Researcher: A metal-binding cysteine marks the active site of our target, peptide deformylase from Bacillota.

The target sequence is: MAVRMIRKDGDPILREKARDVKEVDDTITRLLDDMLETMEAARGVGLAAPQVGISKSIAVVKIDDEVYELINPVLLKAEGEEVDVEGCLSFPGLYGEVARATSIEVAFLNRKGEKVKIKASGFLARAMQHEMDHLNGVLFVDKVLKYVKE

The starting minibinder is: MEEDELTEEEREMLERAEKFYEYARKYRGKFSDTELYDYARKLYRVLRRKGGRNRRIFRIFLELLELFQI

Computed backbone of the complex, before any changes:
């Protein structure tokens, strides 16, 4: 496992649409391990592969000691709306209000290549929507309604 | 001059947030991520209403936010 460099605003990879993973192999599982270590070292709760320089449809989220490894995630359903503050590891020190669905249903592959479907709500739902946006070259600054200022 | 006042609920939340801040700095692994996020949301709502006038709340809010970057 290795900590990877987190790409920051201005890096063109953050604006690319990530490519789908065709097969979950050792390269993919090593990437997942590195992303989790990178995310934890940076004290984040979510990280997308483009943020570590890899244009693949992979994200990780860890909330309440539950780890979610999202390979080729697809948003199946989204309900509700809530505006709350978000930050991003690619935009250090920048925070803003973003509207997200309060409840979502997501399908993805796990590290074994198995299809998984879950329902997420609240903070977990927000984090997953934020990370899935990264996989489409969409950054939270595109959706900020109001920036946090003193 | 008109003065914004904290509601009873906001005052209680500030007191809890200060307690959590002191505890979180000392025992970082003791809070659930969801619980800390909920306190950050409540602090932000106070800040939004006050326009950032309470520097103590703003400082606590920023320190909490560094735990939840997504």

Modeller: Every structure and binding effect here is a computed estimate that awaits experimental confirmation. Each mutant carries swaps in the binder and is compared with the incumbent, the best design so far.

Researcher: Is binding preserved, improved or reduced following T34→D and Q69→K?

Modeller: Reduced, by prediction. Neither the start nor this mutant, changed in helix 2 and the tail, has a reliable placement on the target, so contacts cannot explain it. The start remains the incumbent.

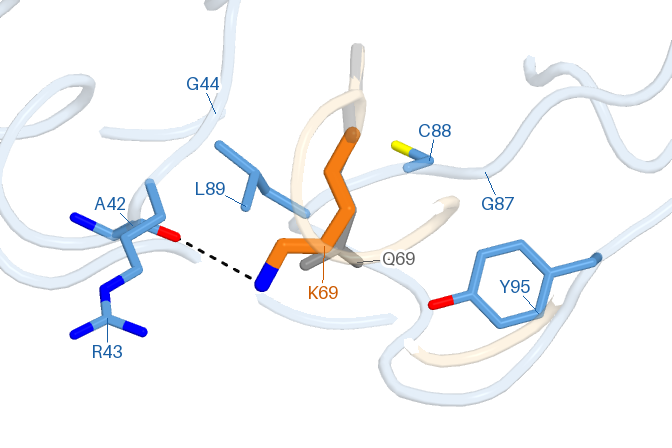
Q69→K is shown near target G87, C88 and L89, with the old side chain gray, the new one orange and target residues blue. The close-ups each come from a single predicted structure, whose polar contacts are dashed; the text counts only contacts that most of the models share.

Researcher: What do D33→S and L67→I do to binding?

Modeller: They leave predicted binding about unchanged. In helix 2, S33 touches target I63 and its backbone hydrogen-bonds to target D64, while I67 in helix 3 grazes target R43. Neither swap is kept.

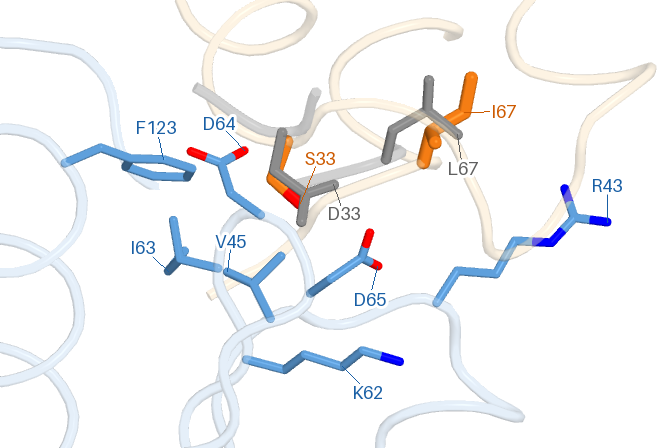
D33→S and L67→I are shown with target R43, I63 and D64.

Researcher: Is T34→K with Y37→W an improvement or a regression?

Modeller: A large predicted improvement, and the new incumbent. The binder now has a defined position, with W37 in helix 2 against target D84 and F123, while K34 only brushes target D64. The broad tryptophan ring plausibly anchors the helix, though the swaps are not tested apart.

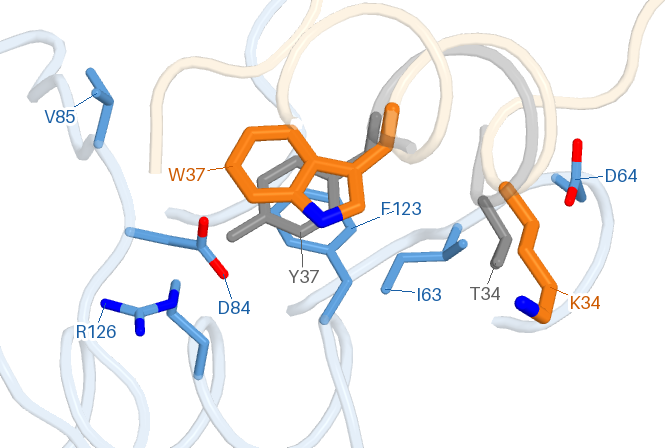
Y37→W and T34→K are shown with target D64, D84 and F123.

Researcher: Do F58→V and I70→S make it a weaker binder?

Modeller: Yes, far weaker in the prediction, with no dependable placement left. In the incumbent, F58 in helix 3 lies along target V148, K149 and E150. The terminal I70 fills a pocket that includes target V45, F123, A127 and H130, and its backbone bonds to target G87 and H130. Both swaps remove nonpolar surface, so either could be responsible.

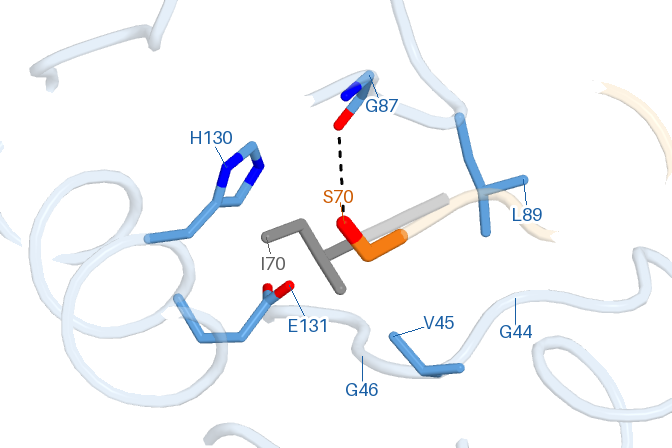
I70→S is shown with target V45, G87 and H130.

Researcher: What is the expected affinity change for L65→I with I70→N?

Modeller: A large decrease, and again the model cannot place the binder. L65 in helix 3 normally rests against target V85 and Y95. A polar amide probably suits the pocket around binder position 70 poorly, although the other swap may contribute.

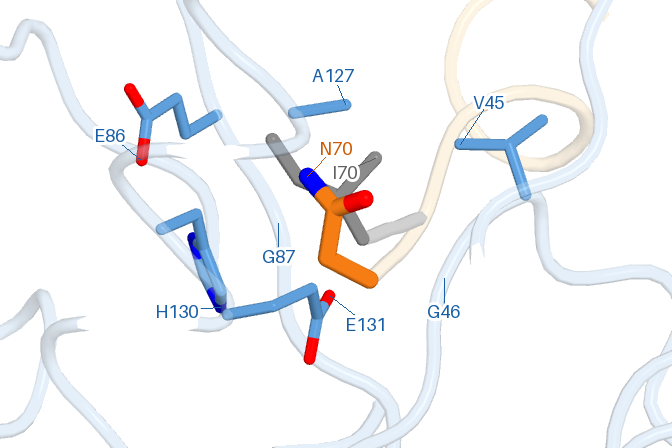
I70→N is shown with target V45, A127 and H130.

Researcher: Is binding preserved after R41→V, L62→Y and Q69→Y?

Modeller: It is predicted to fall sharply, leaving the pose uncertain. Valine cannot replace the salt bridges from R41 in helix 2 to target E82 and D84. Q69 sits against target G87 and L89, bonded backbone to backbone with target V45, and tyrosine may crowd that space. L62 only skims target Y95 and V148. No single swap can be blamed.

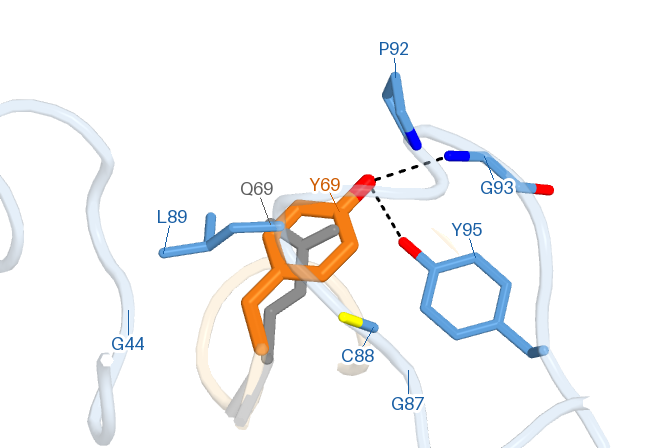
Q69→Y is shown with target G87, C88, L89 and Y95.

Researcher: Explain what R28→P and D33→N do to binding.

Modeller: They enhance predicted binding, and both carry forward. Loop position 28 has no lasting contact before or after. D33 holds a negative charge beside target D64, whereas neutral N33 keeps the hydrogen bonding there, adds a bond to the backbone of target K62 and meets target I63. Relief of repulsion is a likely reason. Binder S32 also gains a bond to target D64, though I70 loses its bond to target G87.

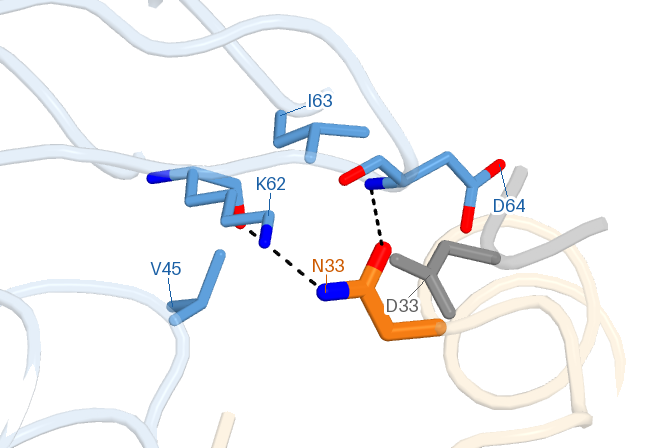
D33→N is shown with target K62, I63 and D64.

Researcher: Is L65→I with F68→S an improvement or a regression over that incumbent?

Modeller: A predicted regression. Position 65 touches target Y95 either way. In the tail, F68 covers target R43, G44 and V45, while the small serine makes only glancing contacts, and neighbouring Q69 loses a backbone bond to target R43. The tail may be less well supported.

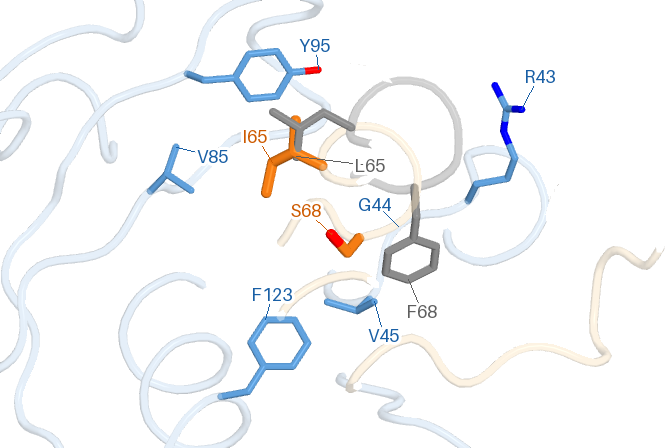
F68→S and L65→I are shown with target R43, V45 and Y95.

Researcher: Do M1→D, F68→L and I70→L weaken the binder?

Modeller: No, it is modelled as stronger and becomes the incumbent. I70, at this stage, touches just target V85 and F123. L70 sits in the pocket by target V45, A127 and H130, its backbone bonded to target G87, L89 and H130. L68 turns to target F123, and position 1 stays out of contact. Better seating of the tail seems the likeliest cause, but neither leucine can take sole credit.

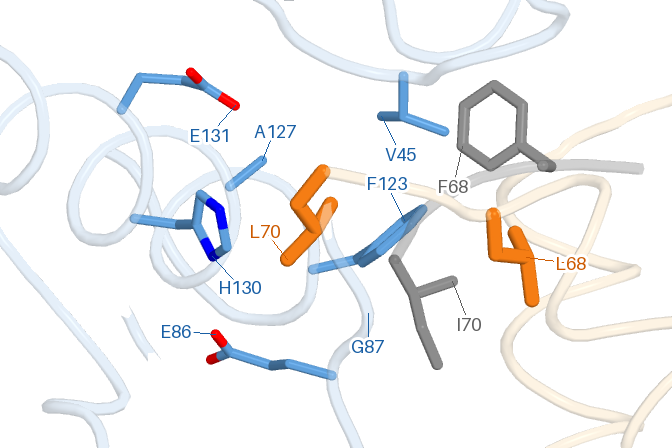
I70→L and F68→L are shown with target V45, F123 and H130, the old binder overlaid on the new pose.

Researcher: What affinity change is expected for F31→L with R45→H?

Modeller: A decrease. Loop residue F31 lightly touches target R43 and D64, which leucine does not, and position 45 in helix 2 has no persistent partner in either form. Such small differences do not really explain the result.

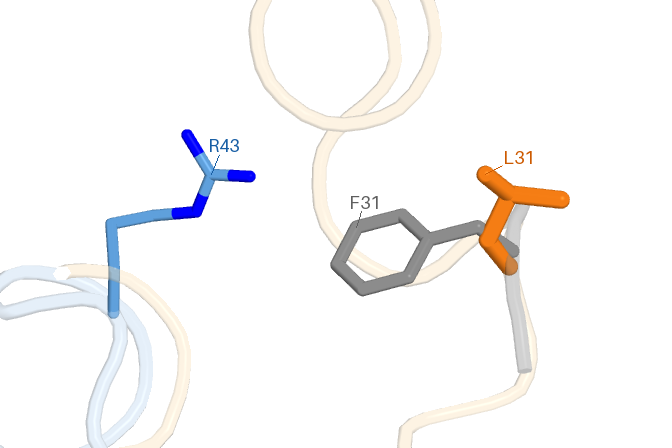
F31→L is shown with target R43.

Researcher: Is binding preserved, improved or reduced following R48→K and L65→I?

Modeller: Preserved, as computed, so the incumbent stays. K48 in helix 2 retains the salt bridge to target E97, suggesting that either positive side chain serves. I65 keeps target Y95 but loses target V85, with no evident net cost.

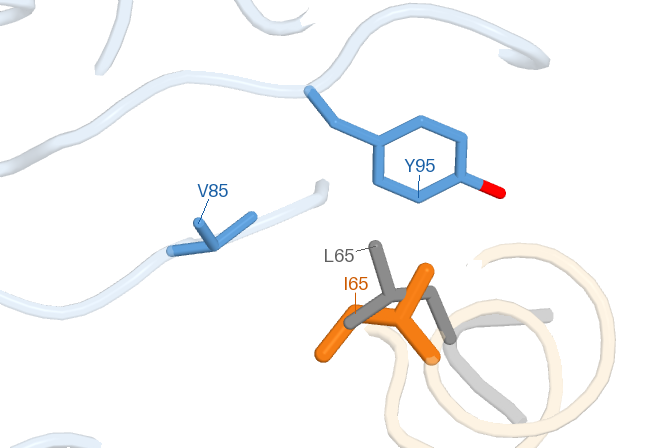
L65→I is shown with target V85 and Y95.

Researcher: What do P28→Y and L67→I do?

Modeller: They impair predicted binding. Both positions contact target R43 before and after, but binder A24 loses its backbone bond to that arginine. Binder Q69 also loses its bond to the backbone of target C88 and its contact with target Y95. The new shapes may shift the binder enough to disturb its tail.

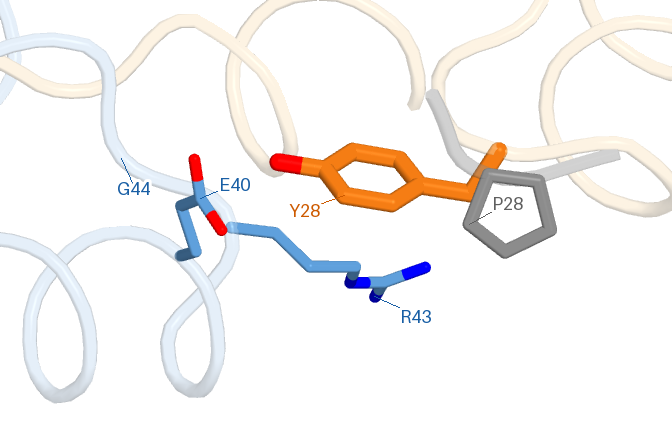
P28→Y is shown with target E40, R43 and G44.

Researcher: Is the R41→K and Y44→F mutant an improvement or a regression?

Modeller: Neither; it is predicted to perform on par and is not kept. K41 still pairs with target E82 and D84. F44 in helix 2 stays against target V85 and E97, losing the hydrogen bond to E97 and contact with target V148. The charge and the ring seem to matter more than the hydroxyl.

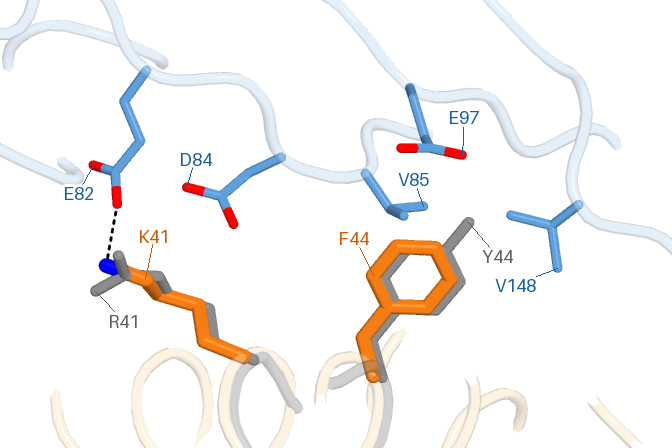
Y44→F and R41→K are shown with target E82, D84, V85 and E97.

Researcher: Do F31→I and L70→Y make a weaker binder?

Modeller: Yes, weaker in the model. Y70 occupies the same pocket but lacks the backbone bonds to target L89 and H130. Binder W37 loses target D84 and R126, and L68 loses target F123. Tyrosine may be too bulky to seat well, although I31 also gives up faint contacts with target R43 and D64.

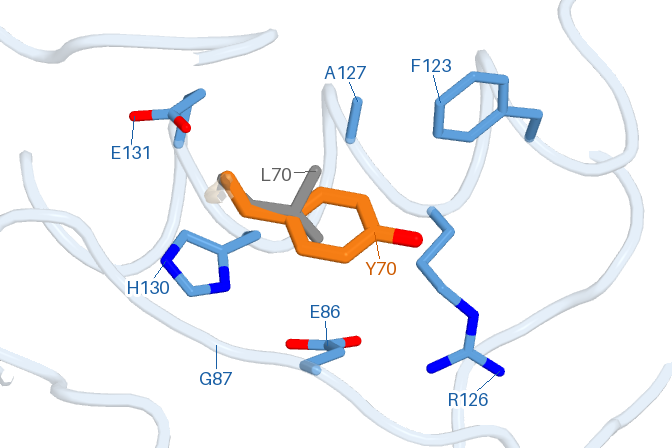
L70→Y is shown with target G87, F123, R126 and H130.

Researcher: What is the expected affinity change for N33→D, R48→E and L65→W?

Modeller: A large decrease. D33 restores a negative charge beside target D64, and binder S32 loses its bond there. E48 gains a salt bridge to target K146 but now faces target E97 with a like charge. W65 keeps leucine's partners, target V85 and Y95. Repulsion is a reasonable explanation, though tryptophan's bulk could add to it.

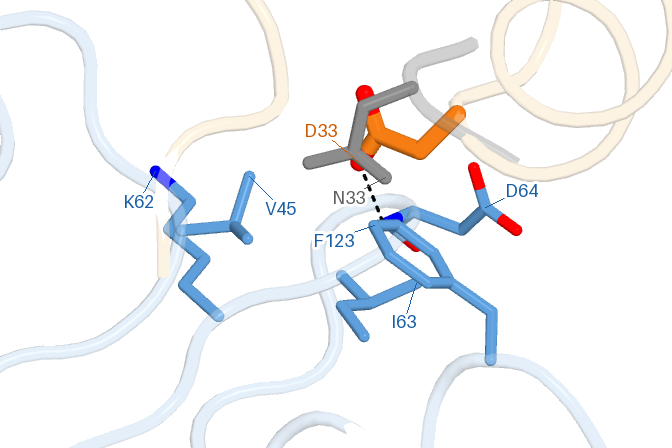
N33→D is shown with target K62, I63 and D64.

Researcher: Is binding preserved following S32→K, F58→Q and L67→Y?

Modeller: It is predicted to be reduced. Loop residue K32 trades a hydrogen bond to target D64 for a salt bridge to target D65, and Y67 adds a bond to target R43. Q58 bonds to the backbone of target K149 but no longer lies against that residue or target V148. The new polar contacts apparently fail to repay what is lost.

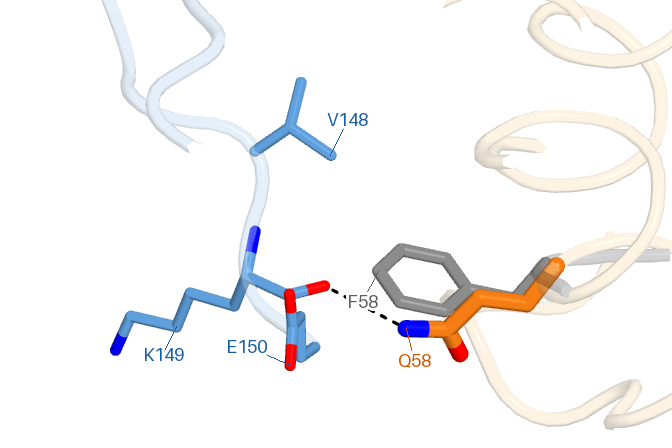
F58→Q is shown with target V148, K149 and E150.

Researcher: Explain what L65→V and Q69→H do.

Modeller: They impair modelled binding. The shorter V65 misses target V85. H69 hydrogen-bonds to target Y95 but lacks glutamine's bond to the backbone of target C88. Since an earlier I65 mutant loses target V85 without a net penalty, suspicion leans toward position 69, without proof.

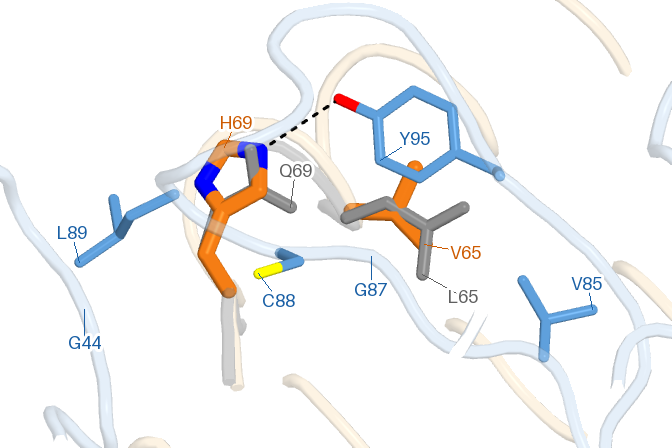
Q69→H and L65→V are shown with target V85, C88 and Y95.

Researcher: Is N33→I with L47→W an improvement or a regression?

Modeller: A predicted improvement, and the new incumbent. I33 gives up asparagine's side-chain hydrogen bonds but nestles among target V45, I63 and F123, keeping its backbone bond to target D64. W47 in helix 2 reaches target K149, where leucine has no stable contact. Added nonpolar contact at either position could account for the gain.

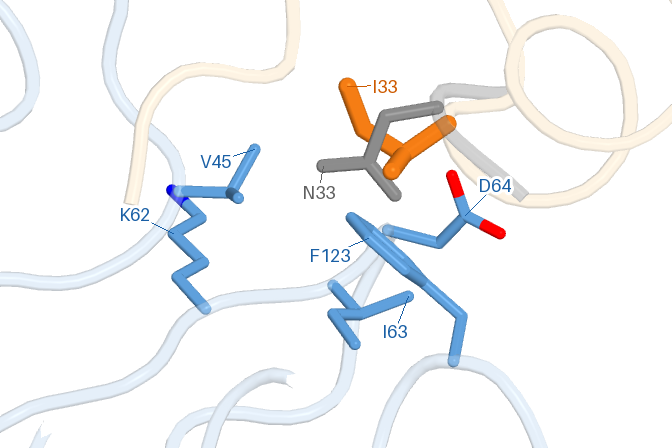
N33→I is shown with target V45, I63 and F123.

Researcher: Do Y44→F and R48→K weaken this binder?

Modeller: No, predicted binding is essentially unchanged, and the incumbent stays. F44 keeps target V85, E97 and V148 as neighbours without the hydrogen bond, and K48 still pairs with target E97. This agrees with the earlier mutants carrying these swaps.

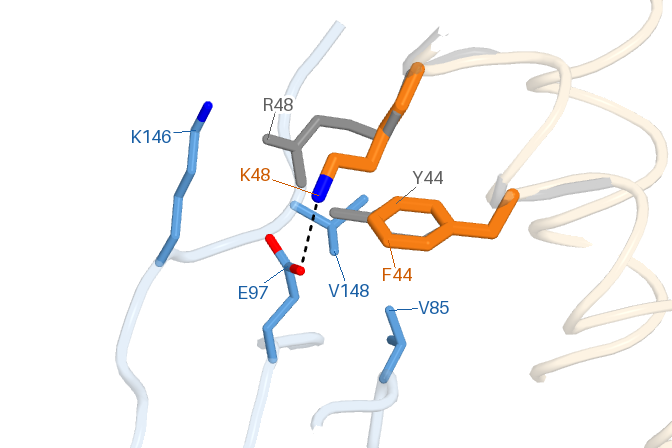
Y44→F and R48→K are shown with target V85, E97 and V148.

Researcher: Which design is best overall?

Modeller: The one combining M1→D, R28→P, D33→I, T34→K, Y37→W, L47→W, F68→L and I70→L, which has a confidently modelled interface and is predicted to bind far better than the start.

Its sequence is: DEEDELTEEEREMLERAEKFYEYARKYPGKFSIKELWDYARKLYRVWRRKGGRNRRIFRIFLELLELLQL

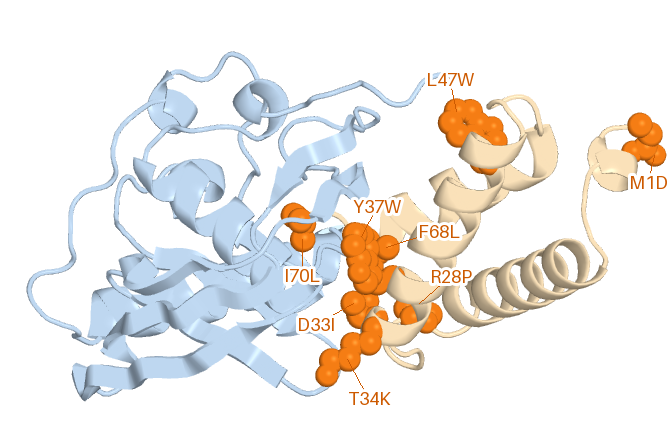
The whole final complex is shown with the target pale blue, the binder pale orange and side chains that differ from the start as orange spheres.

Researcher: What does this target want from a binder?

Modeller: The predictions favor a tail ending in a nonpolar aliphatic residue, here L70, in the pocket of target V45, F123, A127 and H130, with its backbone bonded to target G87 and L89. Beside it, binder Q69 reaches the backbone of target C88, and L68 covers target F123.

Along the binder's helices, they favor nonpolar I33 by target I63, broad W37 by target F123, a ring at 44 over target V85, and W47 and F58 near target K149. Arginine or lysine serves at binder position 41, facing target E82 and D84, and at 48, facing target E97.

They disfavor acids at binder positions 33 and 48, polar or bulky aromatic residues at 70, serine at 68, and the replacements tried for F58 and Q69. Because every mutant combines swaps, each of these preferences remains an inference.